An arginine on a strand of the target stood out in an otherwise largely helical site, tied by backbone hydrogen bonds to the binder's third helix and the loop beyond it. The target was molybdopterin adenylyltransferase from Eggerthellales, possibly a single domain of it, and the binder was a 65-residue minibinder.

Target sequence: MKFAIITCSDTRTLETDTAGNVLEELIAEKGWTCVSHVVTTDERSLIAQAIVTACGRFEADIVITCGGTGLSPRDVTPEATEDVCDRPVPGIAEGMRAYSMKFTNRAMLSRAMCMQRGKTLVINFPGSEKAVRENWEAVNEVLEHALAMMDGQGH

Starting binder: MKSRREQIEAVLDSPGDDPDERNAEVFRIANAGEKAGDPEMARIYKELARLPGFDPEAIRAILAQ

This is the structural model for those sequences.
């Protein structure tokens, strides 16, 4: 499986993106490939553009965003995701929140989404290293099956 | 003053730009126009969002509609 990582942060650079770097490690541990890892600011149009580029030019099977899922006016990752995706996958986002509730009730404040864009699955993660590990644990085992379901649409 | 359509065309015509920064600027112009109530930019933003990738020829085809 091919993954793209998009960190959404006003303050991080690629060199300081600890959450994104952890996610690269977790992907590699499963024997999967990270085809792109970028950092963009918390601007709706920039996040949207990064998702489209990950899906098209990099041909990612799965796009994971890191950050921008909270309640701040600058937290716009879910809206950028909706701008460029086709269909919601609410069960993945619900599963991630349910898993995170085991560790903190602040998980109910997450506006993270999961959506399909064509044959690509786009998943919003929170921006901390700890949250990345927790959300990865919640979803990693269903990702291959999800892609198989998406590929079955044409035949 | 350049219209938003002309601004997007100018971005596409800029030689030597980073393709990702160029594409982000196109998206930014269209999104700003949509927020300002510009119906042409709202259409362009929606069509840009549906592209499989930001190929300049595909972007120009959207503008030509």
């Amino acid at each position: 499986m091919k993954f793209a990582i998009i960190t959404c942060s006003d303050t991080r650079t690629l060199e300081t993106d600890t959450a994104g770097n952890v996610l690269e490690e977790l992907i590699a541990e499963k024997g999967w490939t990270c085809v792109s890892h970028v950092v963009t600011t918390d601007e709706r149009s920039l996040i949207a553009q990064a998702i489209v580029t990950a899906c098209g030019r990099f041909e990612a099977d799965i796009v994971i965003t890191c950050g921008g899922t909270g309640l701040s006016p600058r937290d716009v990752t879910p809206e950028a995701t909706e701008d460029v995706c086709d269909r919601p996958v609410p069960g993945i986002a619900e599963g991630m929140r349910a898993y995170s509730m085991k560790f903190t009730n602040r998980a109910m404040l997450s506006r993270a989404m999961c959506m399909q864009r064509g044959k690509t699955l786009v998943i919003n993660f929170p921006g901390s290293e700890k949250a990345v590990r927790e959300n990865w644990e919640a979803v990693n085992e269903v990702l291959e099956h999800a892609l198989a379901m998406m590929d079955g649409q044409g035949h | 003053m350049k219209s938003r359509r002309e601004q997007i065309e100018a971005v596409l015509d800029s030689p030597g730009d980073d393709p990702d920064e160029r594409n982000a600027e196109v998206f930014r112009i269209a999104n700003a126009g949509e927020k300002a109530g510009d119906p042409e930019m709202a259409r362009i933003y929606k069509e840009l969002a549906r592209l499989p990738g930001f190929d300049p020829e595909a972007i120009r085809a959207i503008l030509a509609q």

All structures and binding outcomes here were computer predictions, not measurements. Each mutant was built on the best design so far, called the template, and every edit was to the binder.

## Mutant 1: Ala49Pro

Ala49, in helix 3, lay against target Val84 and made a backbone hydrogen bond to target Arg117. With Ala49Pro, binding was expected to decrease relative to the template. The mutant could not be placed reliably, probably because proline, lacking an amide hydrogen, disturbed the helix.

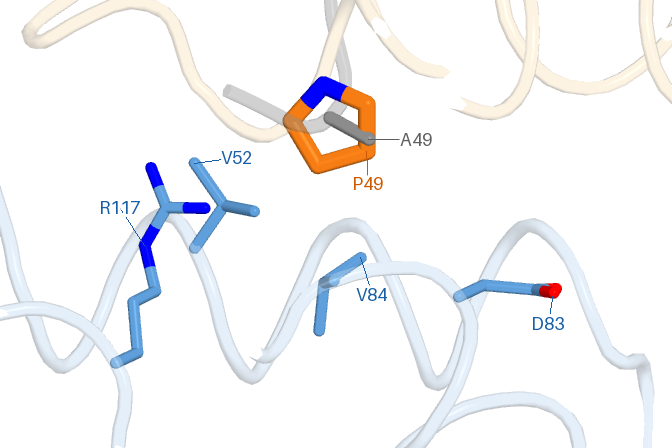
Ala49Pro, with the old side chain gray, the new one orange, and target Val52, Asp83, Val84 and Arg117 blue. Here and below, any dashes link polar atoms that lie close in one sampled model; the description keeps to bonds found in a majority of the models.

## Mutant 2: Arg50Asp + Leu51Trp + Gly53Leu

Arg50, in helix 3, grazed target Arg117. In the following loop, Leu51 made a backbone hydrogen bond to that arginine and Gly53 brushed target Val52. Predicted affinity fell below the template's. No dependable binding mode emerged, and no single edit could be blamed.

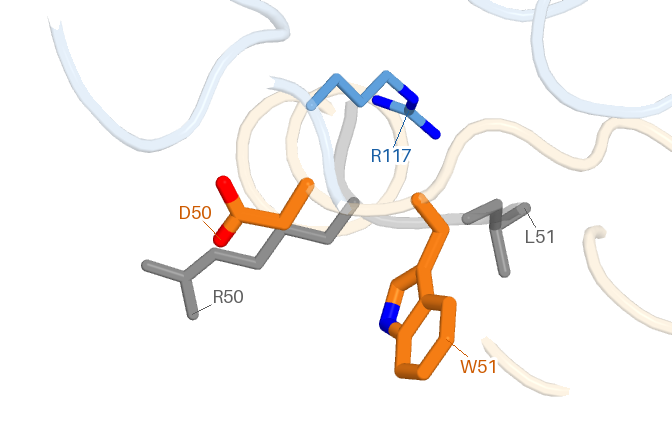
Arg50Asp + Leu51Trp overlaid on the template's pose, beside target Arg117.

## Mutant 3: Asp17Ile + Ala49Val + Phe54Ile

Loop residue Asp17 had no lasting target contact, Ala49 met target Val84 and Arg117, and loop residue Phe54 rested on target Gln49 and Val52. The mutant was predicted to grip more tightly and became the template.

Val49 kept alanine's contacts and added target Asp83, Ile54 held only target Val52, and Ile17 stayed free. Valine may have filled its space better, but these edits were not tested separately.

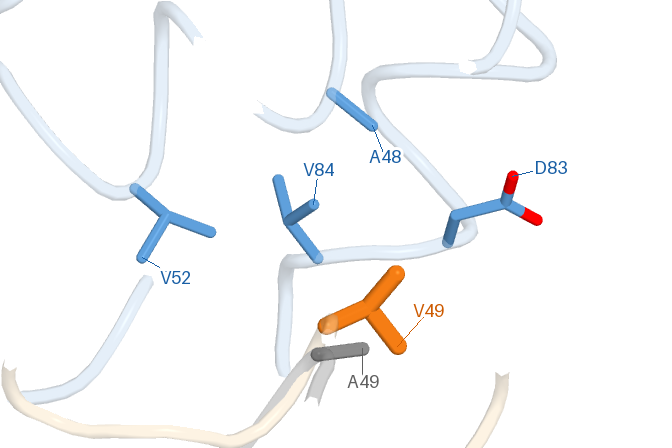
Ala49Val among target Ala48, Val52, Asp83 and Val84.

## Mutant 4: Phe27Leu

Phe27, in helix 2, leaned on target Gln49. Once leucine replaced it, binding was expected to drop sharply. No reliable complex formed in the model, suggesting that the flat ring offered a surface that branched leucine could not reproduce.

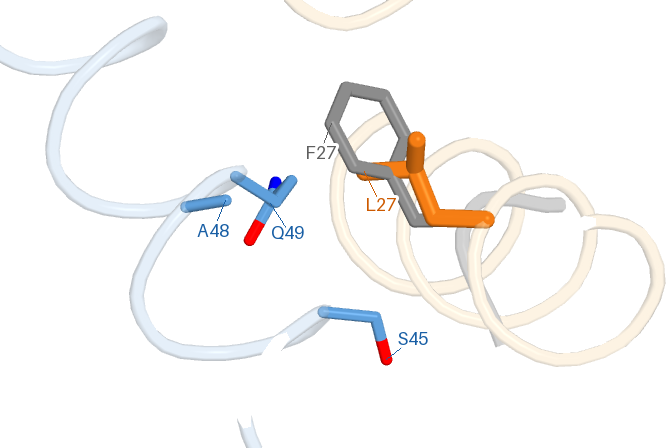
Phe27Leu near target Ser45, Ala48 and Gln49.

## Mutant 5: Ala24Val + Arg28Tyr + Leu51Val

In helix 2, Ala24 skimmed target Leu46 and Gln49, and Arg28 skimmed target Ser45 and Leu46. Leu51 had its backbone bond to target Arg117. Computed affinity was far below the template's. Placement became uncertain, perhaps through crowding along helix 2, though the loop edit could equally have been responsible.

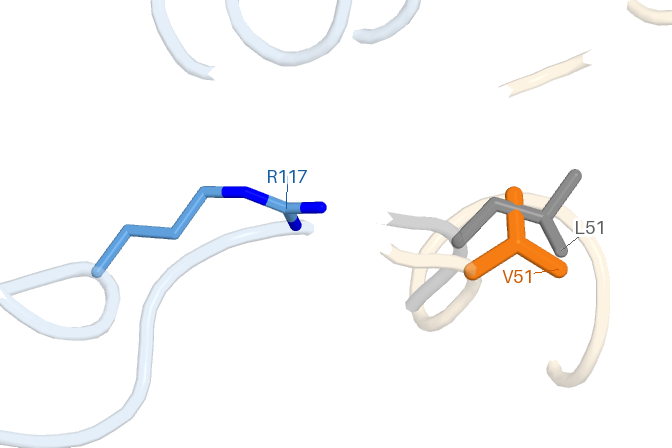
Leu51Val beside target Arg117.

## Mutant 6: Leu51Tyr

Leu51, the backbone partner of target Arg117, was now changed alone. With tyrosine, the modelled grip was much looser. The binder found no convincing position. Although the hydrogen bond involved backbone, the side chain evidently mattered, possibly by setting the loop's shape.

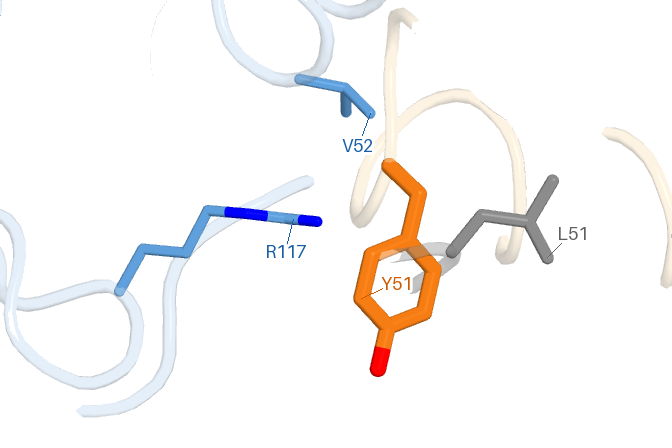
Leu51Tyr overlaid on the template's pose, near target Val52 and Arg117.

## Mutant 7: Ala24Ser + Tyr45Lys + Ile54Thr

Ala24 lightly met target Leu46 and Gln49, and Ile54 covered target Val52. Tyr45, in helix 3, lay against target Ser45 and Asp83 and hydrogen-bonded to the latter. Binding was expected to decrease greatly. No trustworthy arrangement remained, plausibly because the edits together removed aromatic and nonpolar surface.

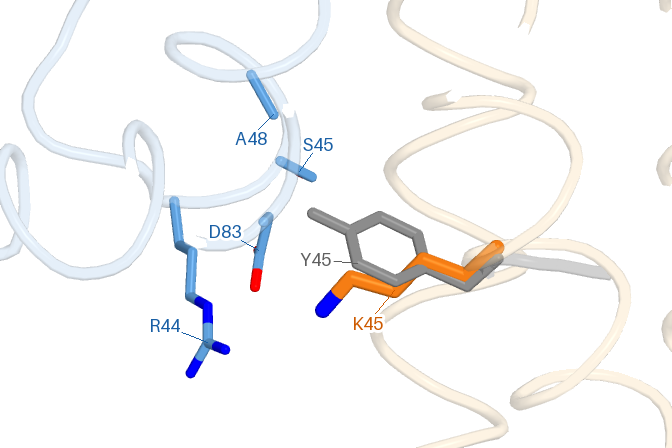
Tyr45Lys overlaid on the template's pose, with target Arg44, Ser45, Ala48 and Asp83.

## Mutant 8: Ile54Val

Ile54 pressed against target Val52, and valine shortened it by one carbon. Predicted affinity decreased. Val54 only just reached target Val52, so the missing carbon had probably supplied useful hydrophobic contact.

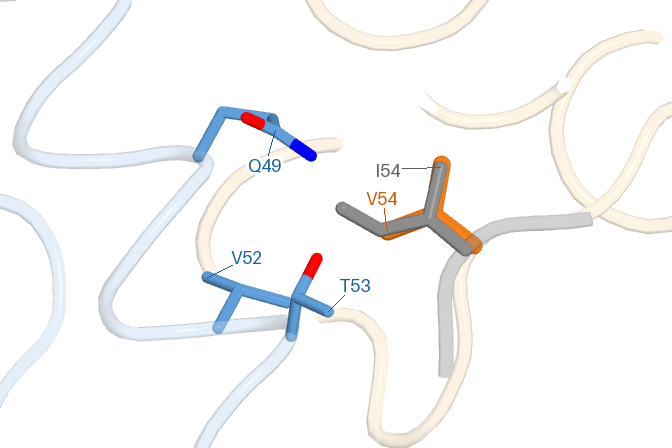
Ile54Val facing target Gln49, Val52 and Thr53.

## Mutant 9: Ala24Leu

Ala24 made only glancing contact with target Leu46 and Gln49. With leucine there, the binder was predicted to hold far more loosely. It could not be docked with confidence. Alanine's light contact may have marked a narrow gap with no room for a larger side chain.

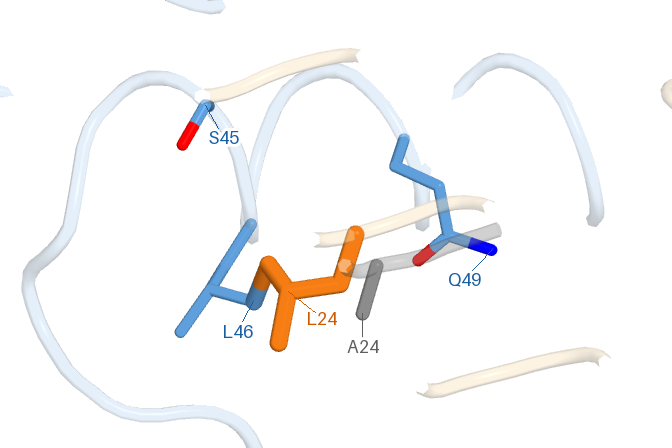
Ala24Leu near target Ser45, Leu46 and Gln49.

## Mutant 10: Arg50Glu

In this template, Arg50 formed a salt bridge with target Asp86. Once its charge was reversed, binding was expected to fall steeply. The model gave no dependable complex. Glutamate would likely both lose the bridge and repel the aspartate.

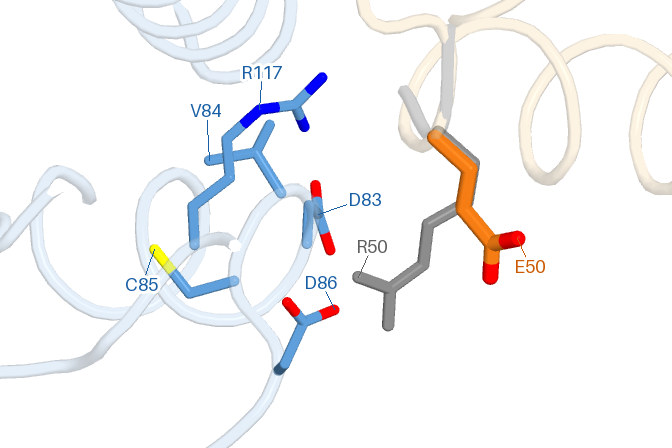
Arg50Glu overlaid on the template's pose, with target Asp83, Asp86 and Arg117.

## Mutant 11: Pro52Asp + Ile54Tyr

Loop residue Pro52 brushed target Gly56 and Arg117, while Ile54 sat on target Val52. Computed affinity dropped far below the template's. Without a reliable structure, the loss of proline's rigidity, the added charge and tyrosine's bulk all remained possible causes.

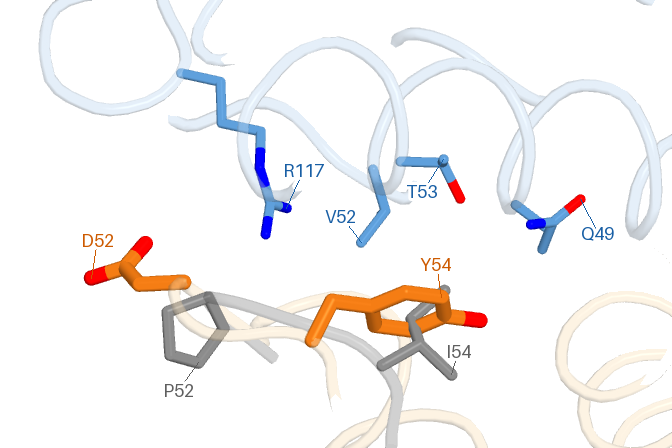
Pro52Asp + Ile54Tyr with target Gln49, Val52, Thr53 and Arg117.

## Mutant 12: Asp20Phe + Val49Lys + Arg50Gln

Asp20, in helix 2, formed a salt bridge with target Arg57, as Arg50 did with target Asp86. Val49 met target Asp83, Val84 and Arg117. The predicted grip was much weaker, and the binder's position was unresolved. Removing the bridging charges probably hurt, though lysine may also have fitted poorly.

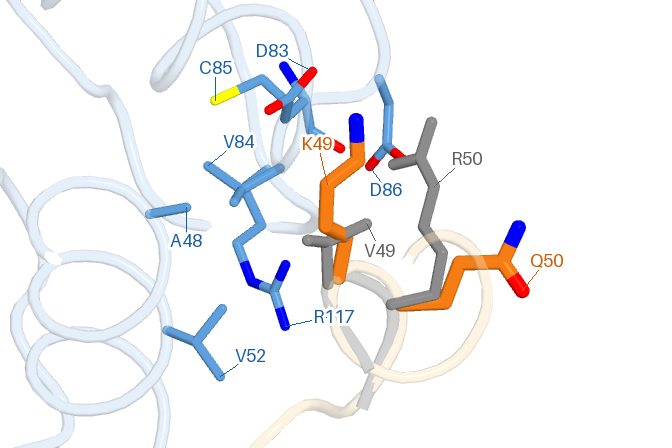
Val49Lys + Arg50Gln overlaid on the template's pose, near target Asp83, Val84, Asp86 and Arg117.

## Mutant 13: Asp20Ser + Tyr45Phe

Asp20 paired with target Arg57, and Tyr45 hydrogen-bonded to target Asp83. With both edited, binding was expected to decrease greatly. No credible complex emerged even though the ring was retained, suggesting that the charge, the hydroxyl or both mattered.

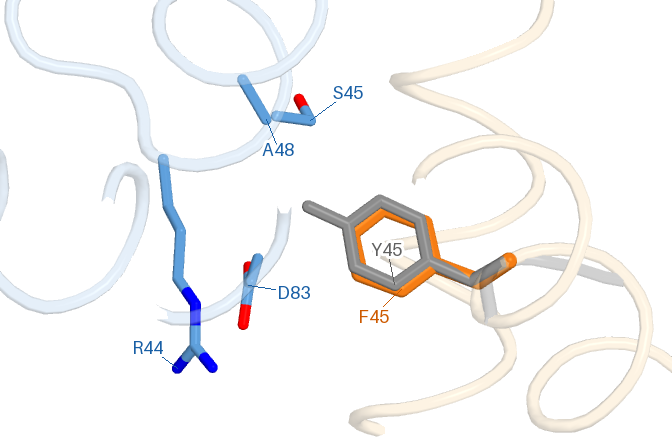
Tyr45Phe overlaid on the template's pose, with target Arg44, Ser45, Ala48 and Asp83.

## Mutant 14: Gly53Tyr

Gly53 had no persistent target contact in this template. With tyrosine, predicted affinity increased, and the edit was carried forward. Tyr53 lay across target Gly56 and Arg57, probably because glycine leaves a helix surface open enough for a ring to approach. Leucine at this position had come with other edits in mutant 2, so its own effect was unknown.

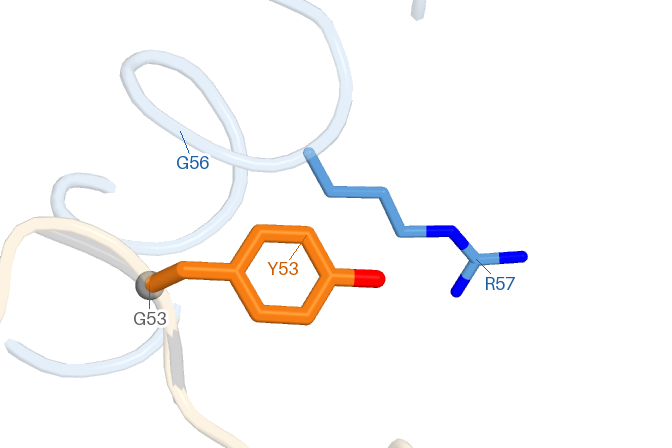
Gly53Tyr beside target Gly56 and Arg57.

## Mutant 15: Tyr45Gln

Tyr45 still touched target Ser45 and hydrogen-bonded to target Asp83. With glutamine, the binder was predicted to grip far more loosely than the new template. Its placement was unreliable. Glutamine can also donate hydrogen bonds, so tyrosine's reach and ring surface were likely important.

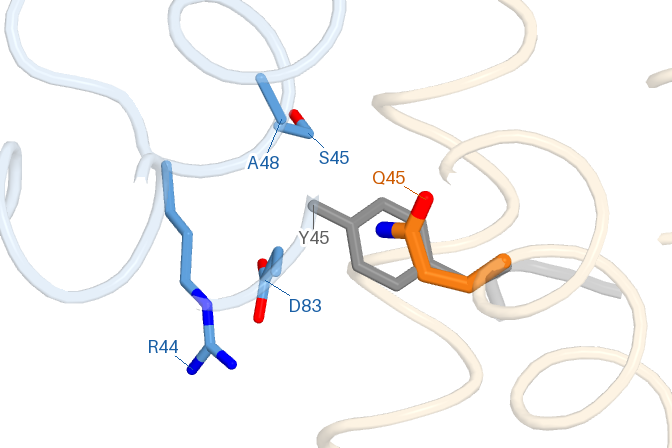
Tyr45Gln overlaid on the template's pose, with target Arg44, Ser45, Ala48 and Asp83.

## Mutant 16: Lys35Glu

Lys35, in helix 2, made no consistent contact with the target. Once it became glutamate, binding was expected to increase, and this mutant became the template. Glu35 just grazed target Arg44. No salt bridge appeared, so the gain may have come from longer-range attraction replacing repulsion.

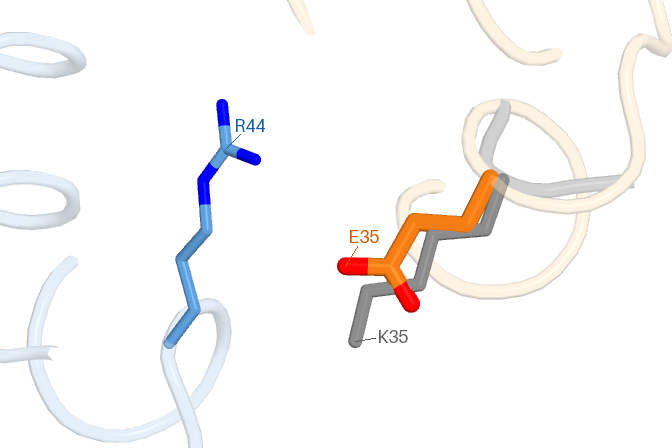
Lys35Glu near target Arg44.

## Mutant 17: Asn31Gly + Pro52Glu

Asn31, in helix 2, rested against target Ser45, and Pro52 skimmed target Gly56 and Arg117. Predicted affinity rose far above the template's, and both edits were kept.

Gly31 touched target Ser45 only faintly, while binder Phe27 gained a backbone hydrogen bond to that serine. Glu52 brushed target Val52, Gly56, Arg57 and Arg117. Glycine may have let helix 2 settle closer, and glutamate may have suited the nearby arginines, but neither edit was tested alone.

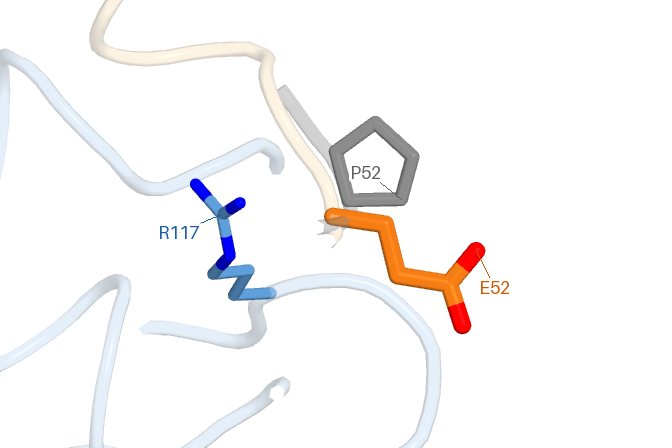
Pro52Glu beside target Arg117.

## The final design and the site's preferences

Mutant 17 was the best design overall, predicted to bind far better than the start and with a confidently modelled interface. It carried Asp17Ile + Asn31Gly + Lys35Glu + Ala49Val + Pro52Glu + Gly53Tyr + Phe54Ile.

Final binder: MKSRREQIEAVLDSPGIDPDERNAEVFRIAGAGEEAGDPEMARIYKELVRLEYIDPEAIRAILAQ

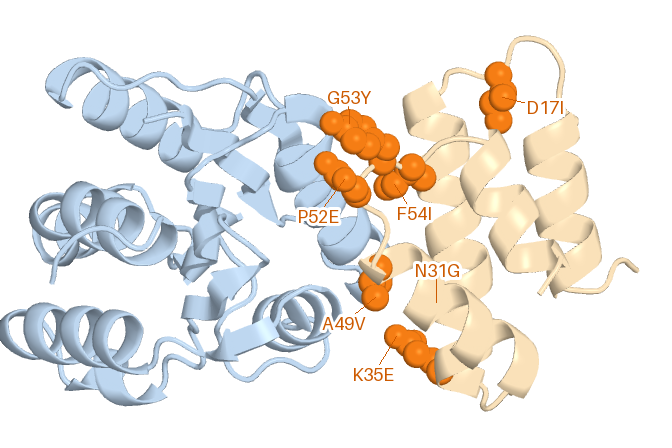
The final complex, with the target pale blue, the binder pale orange, and side chains that differ from the start as orange spheres.

The predictions favored a closely fitted center: an aromatic ring at binder position 27 against target Ser45, Ala48 and Gln49, tyrosine at 45 for target Asp83, and a compact nonpolar residue at 49 over target Val84. In the binder's loop they favored leucine at 51, with its backbone bond to target Arg117, tyrosine at 53 over target Gly56, and isoleucine at 54 against target Val52.

Around that center, the favored design matched charges. Binder Asp20, Arg28 and Arg50 bridged to target Arg57, Glu43 and Asp86 respectively, and glutamates at 35 and 52 lay near target arginines. It also had small residues at binder positions 24 and 31. On the evidence of single edits, the predictions argued against leucine at 24 or 27, glutamine at 45, proline at 49, a reversed charge at 50, a bulky ring at 51 and a shortened side chain at 54.